# Design review of an antibody Fv against an Aphidinae MADF domain-containing protein

The target was a MADF domain-containing protein from Aphidinae.

Target sequence: MASKLVFSPSEDEILIQEVQANSILYDLADANYKNIIMKDSIWTEISLKIGKSVDDTKKRWKNIRDSYSKNKRKPGTGSAATKKKWNFAPHLGFLDRVEYE

Starting Fv, numbered sequentially along each chain: VH: EVQLVESGGGLVQPGGSLRLSCAASGFTLSDYWMHWVRQATGKGLEWVSGISIVGREWYPDSVKGRFTISRENAKNSLYLQMNSLRAGDTAVYYCARFPVSSSSSYYATDVWGQGTTVTVSS VL: DIQMTQSPSTLSASVGDRVTITCRASQSISDLFAWYQQKPGKAPKLLIYKASNLESGVPSRFSGSGSGTEFTLTISSLQPDDFATYYCKQDGLYHTFGQGTKVEIK

In silico complex, binder last:
Amino acid sequence: MASKLVFSPSEDEILIQEVQANSILYDLADANYKNIIMKDSIWTEISLKIGKSVDDTKKRWKNIRDSYSKNKRKPGTGSAATKKKWNFAPHLGFLDRVEYE
Amino acid sequence: EVQLVESGGGLVQPGGSLRLSCAASGFTLSDYWMHWVRQATGKGLEWVSGISIVGREWYPDSVKGRFTISRENAKNSLYLQMNSLRAGDTAVYYCARFPVSSSSSYYATDVWGQGTTVTVSS
Amino acid sequence: DIQMTQSPSTLSASVGDRVTITCRASQSISDLFAWYQQKPGKAPKLLIYKASNLESGVPSRFSGSGSGTEFTLTISSLQPDDFATYYCKQDGLYHTFGQGTKVEIK
């Protein structure tokens, strides 16, 4: 993990909640998914709410999403929920119903 | 040339209402975050409203519930509806542009209008 | 609510002087911070964005530094055009300005 990309648990929670509220950021089926100007506005809003740069906010989201995807692909062993690496799983179920990159 | 021109200021009694306008030229207003900032005579600057590209609005507590920011894309114009005005709302009101860009992370109010004066006097 | 405390409130200086103005945020704001110049009867003008980036068309004698809670504007050699009031602003979702620093001719 990169120590320079440090998000607190409350910052991660805000990030996840904001992404969930804005399907344009993750759902390929969203009518505005390819609208870069609108996505930049929403990412900027989220980054300002957290107090981080847009680049760091996007990187953190990518890390969270990728970790969720990896853990989901191992259901029998993925009962390892848990500790630090699995803190986000209860909050990420909205990703189960969408196609995303 | 990028330009913002405010209008609609004037004298109004306490409790009254006033609508300010800001006409943009040289750029598409709806591609930017837009702000209203005010300054009382001999005082500092105070941000009083913002609107994002997706139409989300923000207000400080000092004006929340009394002021409404809006825009009209067909006229390339920004508005501030001010209700329940108080003497403390007396100021020059500026409209200002706040660009956003994912690649540059540019966060600054870069273009300002000349201001329009609102006087709330009993 | 993030408060911005600017110092000094007034500064007397001569042409050629190095001028330093500071601004302190009540909580960490990373580099979400800008400096503005304002002359009487005019709108503010952006000088520095993201704490240290010089806006296009602003003379190189202006520089900004800092992150987190402490920020500094420096004018390396004051010119006659630089007598003005300077404001800091935090660029979080709910923007706040410092109270201003008036730079006056000595």

All structures here were computed rather than measured, so every effect on binding is a prediction.

## The heavy-chain loops

The first variant, heavy W33S + heavy Y107N, had lower predicted affinity than the starting design, which served as the initial template. Heavy Trp33 in CDR-H1 had hydrogen-bonded to target Ser41 and lain against Thr44, Glu45 and Leu48 of the same helix, while heavy Tyr107 in CDR-H3 had rested on target Thr44. Small polar side chains probably could not cover that surface, but the variant had no reliable binding pose, and neither swap was kept.

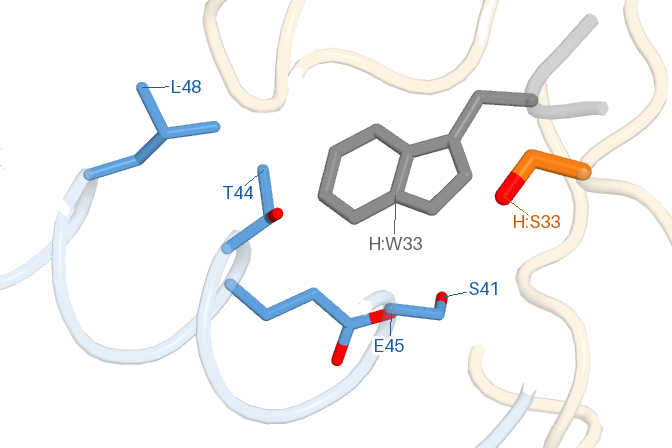
Heavy W33S beside target Ser41, Thr44, Glu45 and Leu48, with the old side chain in gray, the new one in orange and target residues in blue. Each close-up shows one of several predicted models, with close polar atoms joined by dashes; the description keeps to bonds found in a majority of the models.

Heavy W33M, made alone, also lowered predicted affinity. Methionine is hydrophobic, but it lacks the flat ring that had spanned target Thr44, Glu45 and Leu48 and has no side-chain donor for target Ser41. Its placement was uncertain, though the result suggested that hydrophobicity alone was not enough here.

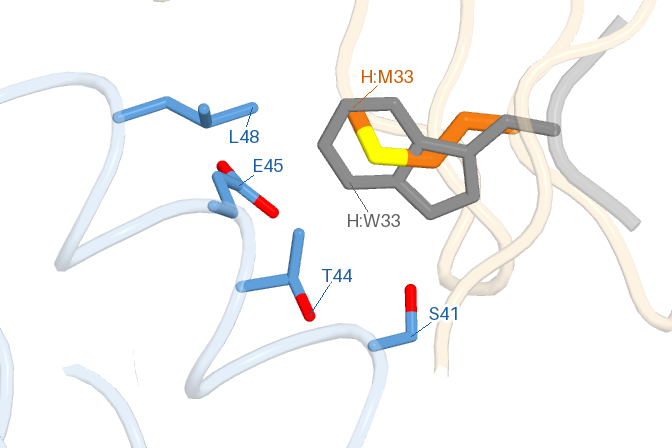
Heavy W33M with target Ser41, Thr44, Glu45 and Leu48.

The predicted effect of heavy R56K, in CDR-H2, was negative. Heavy Arg56 had leaned on target Glu45, formed a salt bridge with it and hydrogen-bonded to target Asn22. Lysine preserved the charge, so arginine's longer reach and branched hydrogen-bonding group may have mattered, although no dependable pose was available to confirm this.

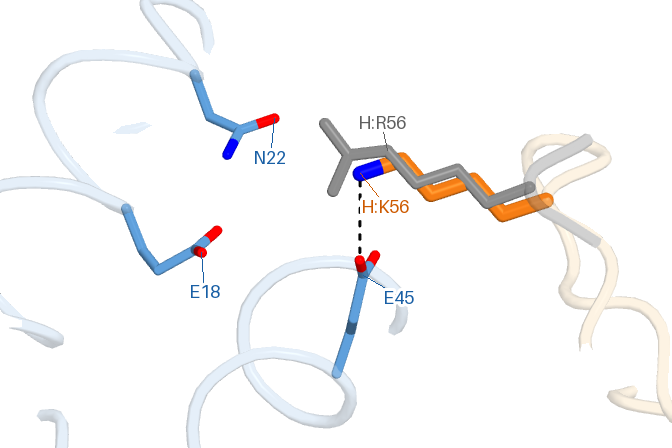
Heavy R56K with target Glu18, Asn22 and Glu45.

Heavy S102N + light D91N left predicted affinity about the same, and the template stayed. Heavy Ser102 in CDR-H3 had made hydrogen bonds to target Asp40, including through the backbone, whereas asparagine made no lasting contact. Light position 91 in CDR-L3 only grazed target Leu48 before and after. The bonds to Asp40 thus looked dispensable, unless the light-chain swap offset their loss.

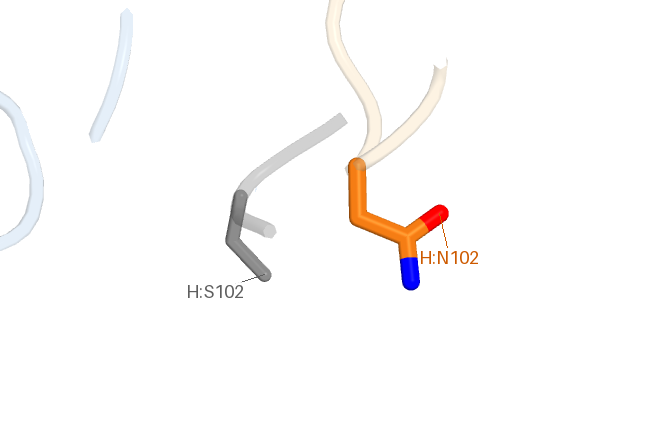
Heavy S102N, with the old binder laid onto the new pose and no target residue near enough to draw.

With heavy S52Y, predicted affinity was lower. Heavy Ser52 in CDR-H2 had just brushed target Ser41, and the tyrosine variant could not be placed with confidence. A large ring may not have fitted so close to the helix, even at a position that made little contact.

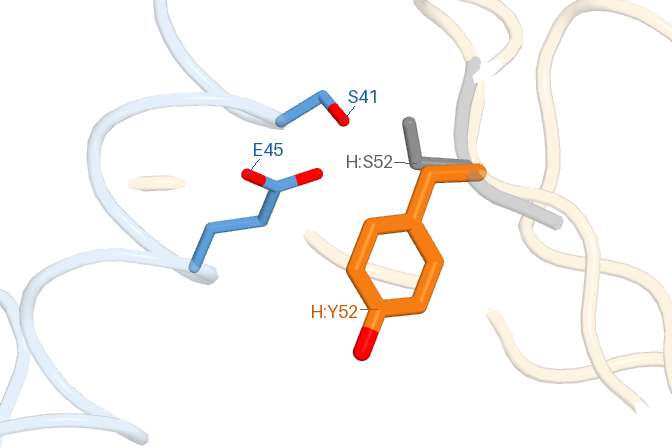
Heavy S52Y near target Ser41 and Glu45.

## The light-chain side and target Leu48

Heavy S104G + light L32F gave higher predicted affinity and became the template. In CDR-L1, light Phe32 sat against target Leu48 and Gly51, as leucine had, but offered them a broader, flatter face. In CDR-H3, heavy Ser104 had made no steady contact, while glycine came into slight contact with target Val54. Either better packing or a more flexible loop could have explained the gain.

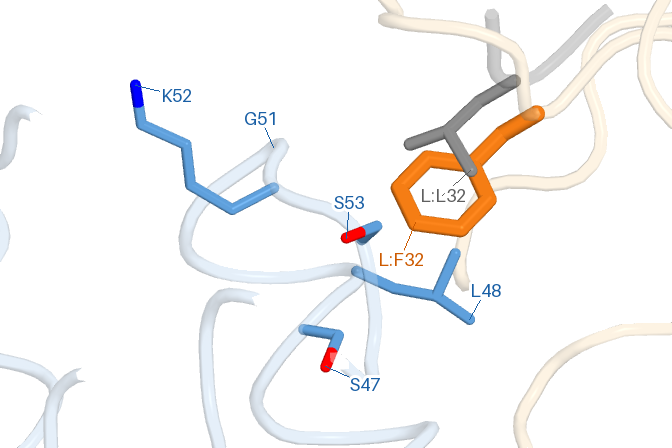
Light L32F among target Ser47, Leu48, Gly51, Lys52 and Ser53.

Against this new template, light D91E + light G92S had a strongly negative predicted effect. Both original CDR-L3 residues had only skimmed target Leu48, so lost contacts did not explain the drop, and the variant's pose was unresolved. The added bulk, or the loss of glycine's backbone freedom, may have distorted the loop.

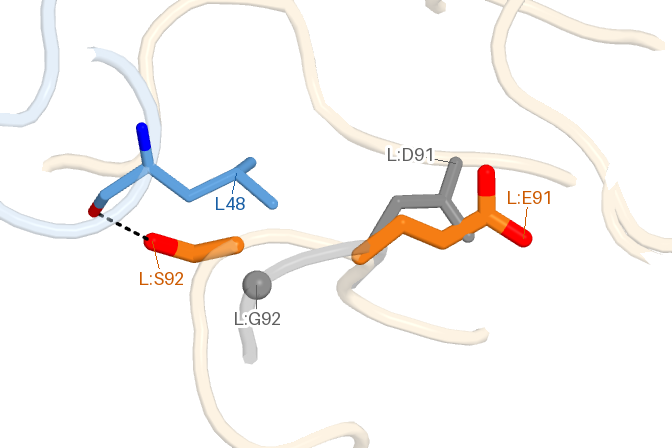
Light D91E + light G92S beside target Leu48.

Predicted affinity was also far lower for light S30T + light L93F. Light Ser30 in CDR-L1 had scarcely reached target Gly51, but light Leu93 in CDR-L3 had nestled among target Glu45, Leu48 and Lys49. Leucine plausibly suited this patch, where even the charged residues offer aliphatic stems, better than a rigid ring did. No trustworthy pose emerged, and neither swap was isolated.

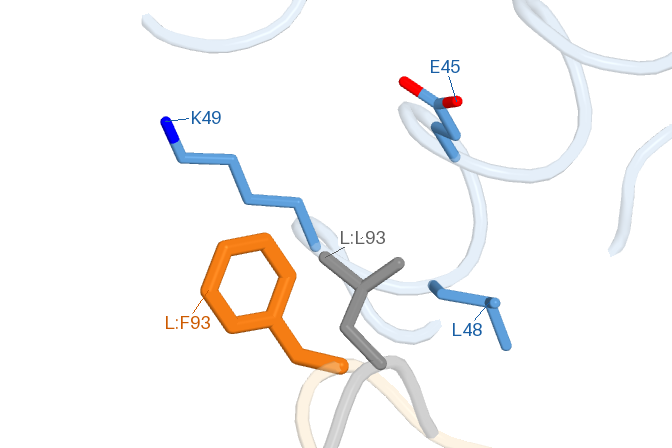
Light L93F with target Glu45, Leu48 and Lys49.

Heavy I53R + light L93Y lowered predicted affinity sharply. Heavy Ile53 in CDR-H2 had packed against target Ile37, Met38 and Ser41, so arginine brought a charge to a largely nonpolar site. Tyrosine again put a ring where light Leu93 had met target Glu45, Leu48 and Lys49. Either could have been responsible, and the new contacts could not be established.

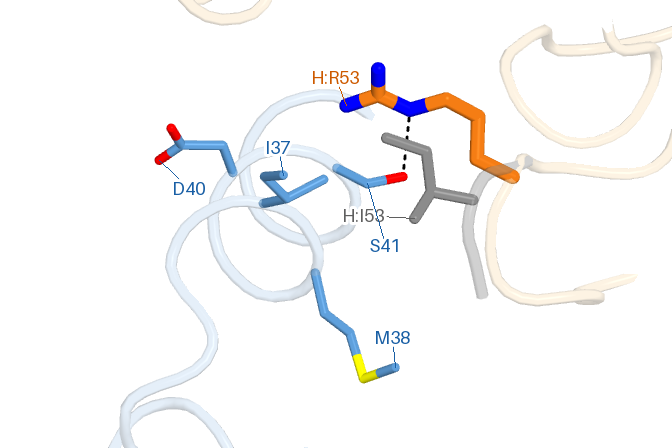
Heavy I53R with target Ile37, Met38, Asp40 and Ser41.

## The helix face around target Ser41 and Glu45

For heavy R56G + heavy S101R, the predicted effect was strongly negative. Glycine removed the side chain that had engaged target Glu45 and Asn22, while heavy Ser101 in CDR-H3 had made only glancing contact with target Asp40. An arginine near that acidic residue did not rescue the variant, which found no clear pose. Preserving the binder's net charge was evidently insufficient.

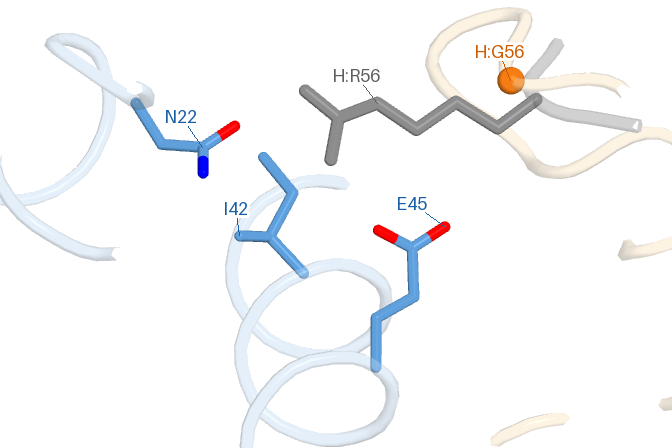
Heavy R56G with target Asn22, Ile42 and Glu45.

The single swap heavy W33Y produced far lower predicted affinity. In this template, heavy Trp33 had covered target Ser41, Thr44, Glu45 and Leu48 while hydrogen-bonding to the serine. Tyrosine is also aromatic and can donate a hydrogen bond, yet the binding mode became uncertain. The site seemed to need the size of the indole or the particular position of its donor.

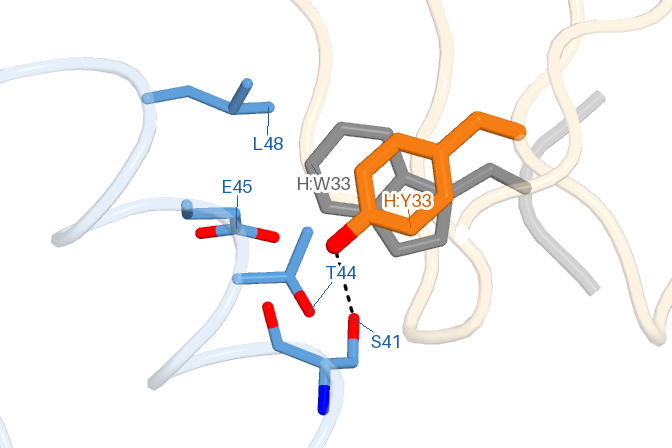
Heavy W33Y against target Ser41, Thr44, Glu45 and Leu48.

Heavy V54I + heavy R56S likewise had a large negative predicted effect. Heavy Val54 in CDR-H2 had rested on target Met38 and Ile42, and isoleucine enlarged it only slightly. Serine, short and neutral, could not replace the salt bridge from heavy Arg56 to target Glu45. Given the earlier swaps at position 56, that loss was the likelier cause, though without a credible pose, crowding by isoleucine remained possible.

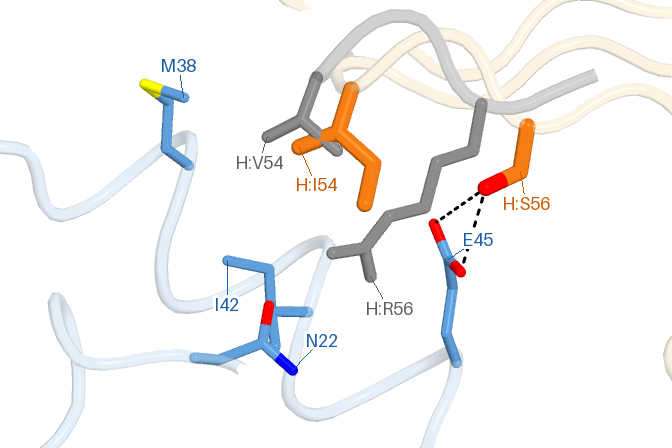
Heavy V54I + heavy R56S with target Asn22, Met38, Ile42 and Glu45.

Predicted affinity fell far below the template's with heavy W33D + heavy S52Y. Aspartate removed the indole's hydrogen bond and packing along the helix and may have repelled target Glu45. Tyrosine in place of the small serine near target Ser41 had already been unfavorable alone. The complex was poorly defined, and each swap's share of the loss was unknown.

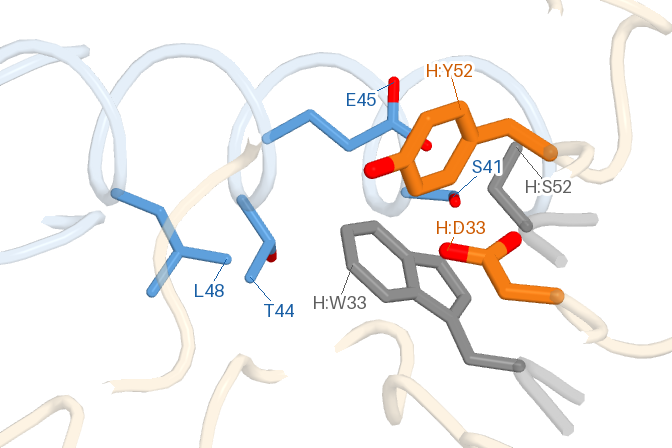
Heavy W33D + heavy S52Y with target Ser41, Thr44, Glu45 and Leu48.

Light G92I + light L93F gave much lower predicted affinity, again leaving the template in place. Light Gly92 had sat at the fringe of target Leu48, and light Leu93 against target Glu45, Leu48 and Lys49. The variant had no convincing placement. Every enlargement at these positions had now fared badly, suggesting limited room, although all had come in paired swaps.

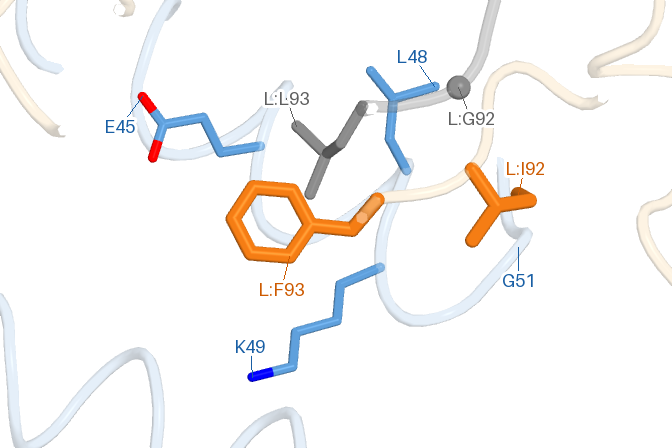
Light G92I + light L93F with target Glu45, Leu48, Lys49 and Gly51.

## CDR-H3 and the ends of the interface

Heavy Y106P had a positive predicted effect and was carried into the template. Neither tyrosine nor proline at this CDR-H3 position made persistent contact with the target, so the contacts did not explain the gain. Proline restricts the backbone and may have favored a loop shape suited to binding.

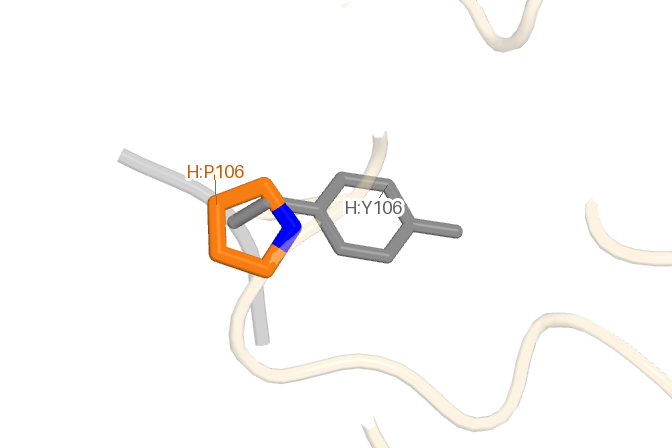
Heavy Y106P, with no target residue close enough to be drawn.

Predicted affinity was higher with heavy I53V + light F32W, and both swaps entered the template. Heavy Val53 retained isoleucine's contacts with target Ile37, Met38 and Ser41. Light Phe32 had by then lain against target Leu48 and Lys52. Tryptophan kept the contact with Leu48, reached target Val54 and hydrogen-bonded to the backbone of Lys52, in the loop after the helix. Its larger ring and donor group made it the more plausible source of the gain, but it was not tested alone.

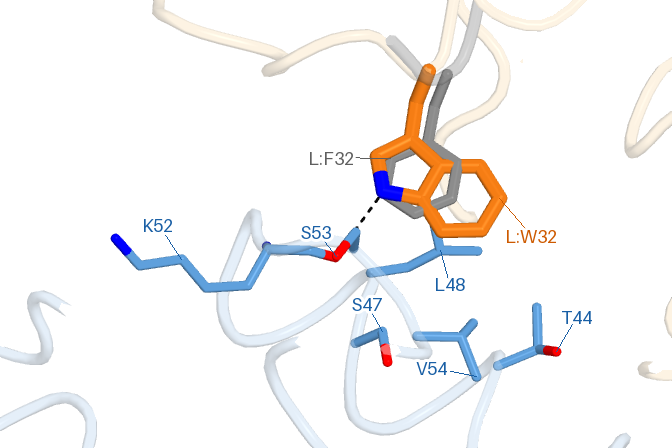
Light F32W among target Thr44, Ser47, Leu48, Lys52, Ser53 and Val54.

Heavy V53Y + heavy S102M made predicted affinity far lower, and neither was kept. Heavy Val53 had fitted against target Ile37, Met38 and Ser41, and heavy Ser102 had hydrogen-bonded to target Asp40. Where the replacements sat was unclear. Since losing the Asp40 bonds had been tolerated earlier, an oversized tyrosine was the stronger suspect, though methionine could have contributed.

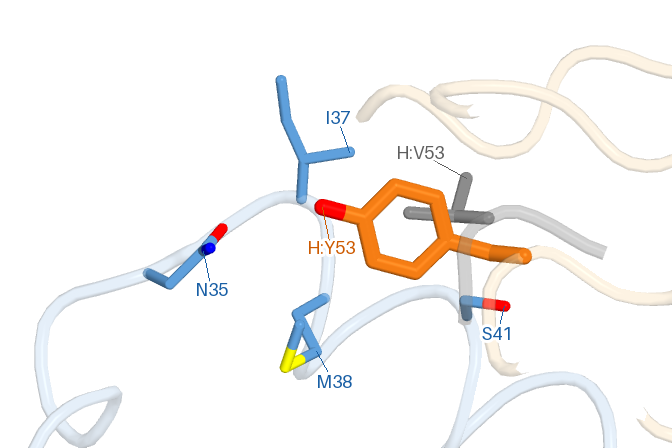
Heavy V53Y with target Asn35, Ile37, Met38 and Ser41.

The predicted effect of heavy D31L + heavy S102E was roughly neutral, so the template was retained. In CDR-H1, heavy Leu31 lay against target Ile37 just as aspartate had. Heavy Glu102 gave up the hydrogen bonds to target Asp40 and came near the like charge of target Asp55. A better hydrophobic match may have balanced that cost, or both positions may have mattered little.

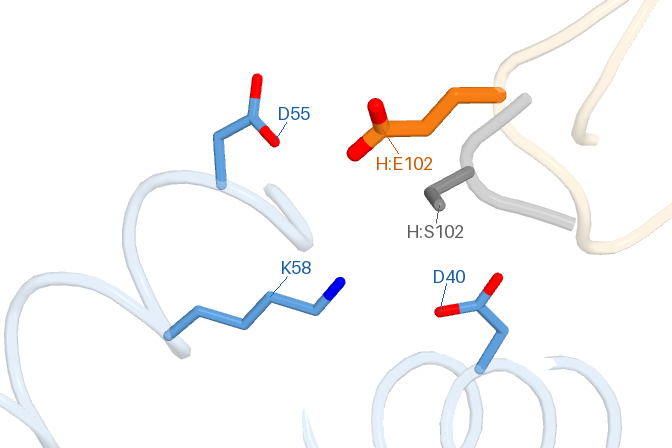
Heavy S102E with target Asp40, Asp55 and Lys58.

## The interface as a whole

The best design carried heavy I53V + heavy S104G + heavy Y106P + light L32W. Its predicted affinity was far higher than the starting design's, and its interface was modeled with moderate confidence.

Final Fv: VH: EVQLVESGGGLVQPGGSLRLSCAASGFTLSDYWMHWVRQATGKGLEWVSGISVVGREWYPDSVKGRFTISRENAKNSLYLQMNSLRAGDTAVYYCARFPVSSSGSPYATDVWGQGTTVTVSS VL: DIQMTQSPSTLSASVGDRVTITCRASQSISDWFAWYQQKPGKAPKLLIYKASNLESGVPSRFSGSGSGTEFTLTISSLQPDDFATYYCKQDGLYHTFGQGTKVEIK

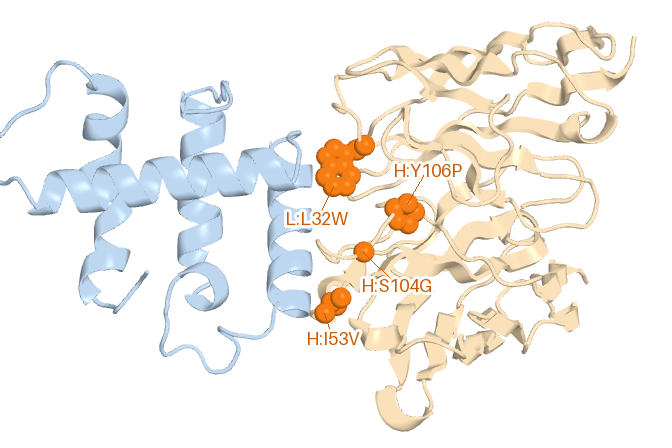
The final complex, with the target in pale blue, the binder in pale orange and side chains that differ from the start as orange spheres.

The predictions favored a binder that covered the target helix from Ile37 to Lys49 and reached the loop beyond. At the center they favored heavy Trp33, which neither methionine nor tyrosine could replace, and heavy Arg56, for which lysine was no substitute. That arginine kept its salt bridge to target Glu45 in the final model, although it lay near the like charge of target Lys49 and no longer bonded to Asn22.

Around that center, the favored side chains were compact and aliphatic: heavy Val53 and Val54 over target Ile37, Met38 and Ile42, and light Leu93 by target Leu48. Heavy Trp58 and Val100 also lined the helix but were never varied. Predicted gains accompanied a large aromatic at light 32, along with glycine at heavy 104 and proline at heavy 106, while heavy 31 and 102 tolerated some change.

The predictions argued against replacing heavy Trp33 or Arg56 and against a large ring at heavy 52. On the weaker evidence of paired swaps, they also argued against bulky or charged residues at heavy 53 and added bulk at light 91 to 93.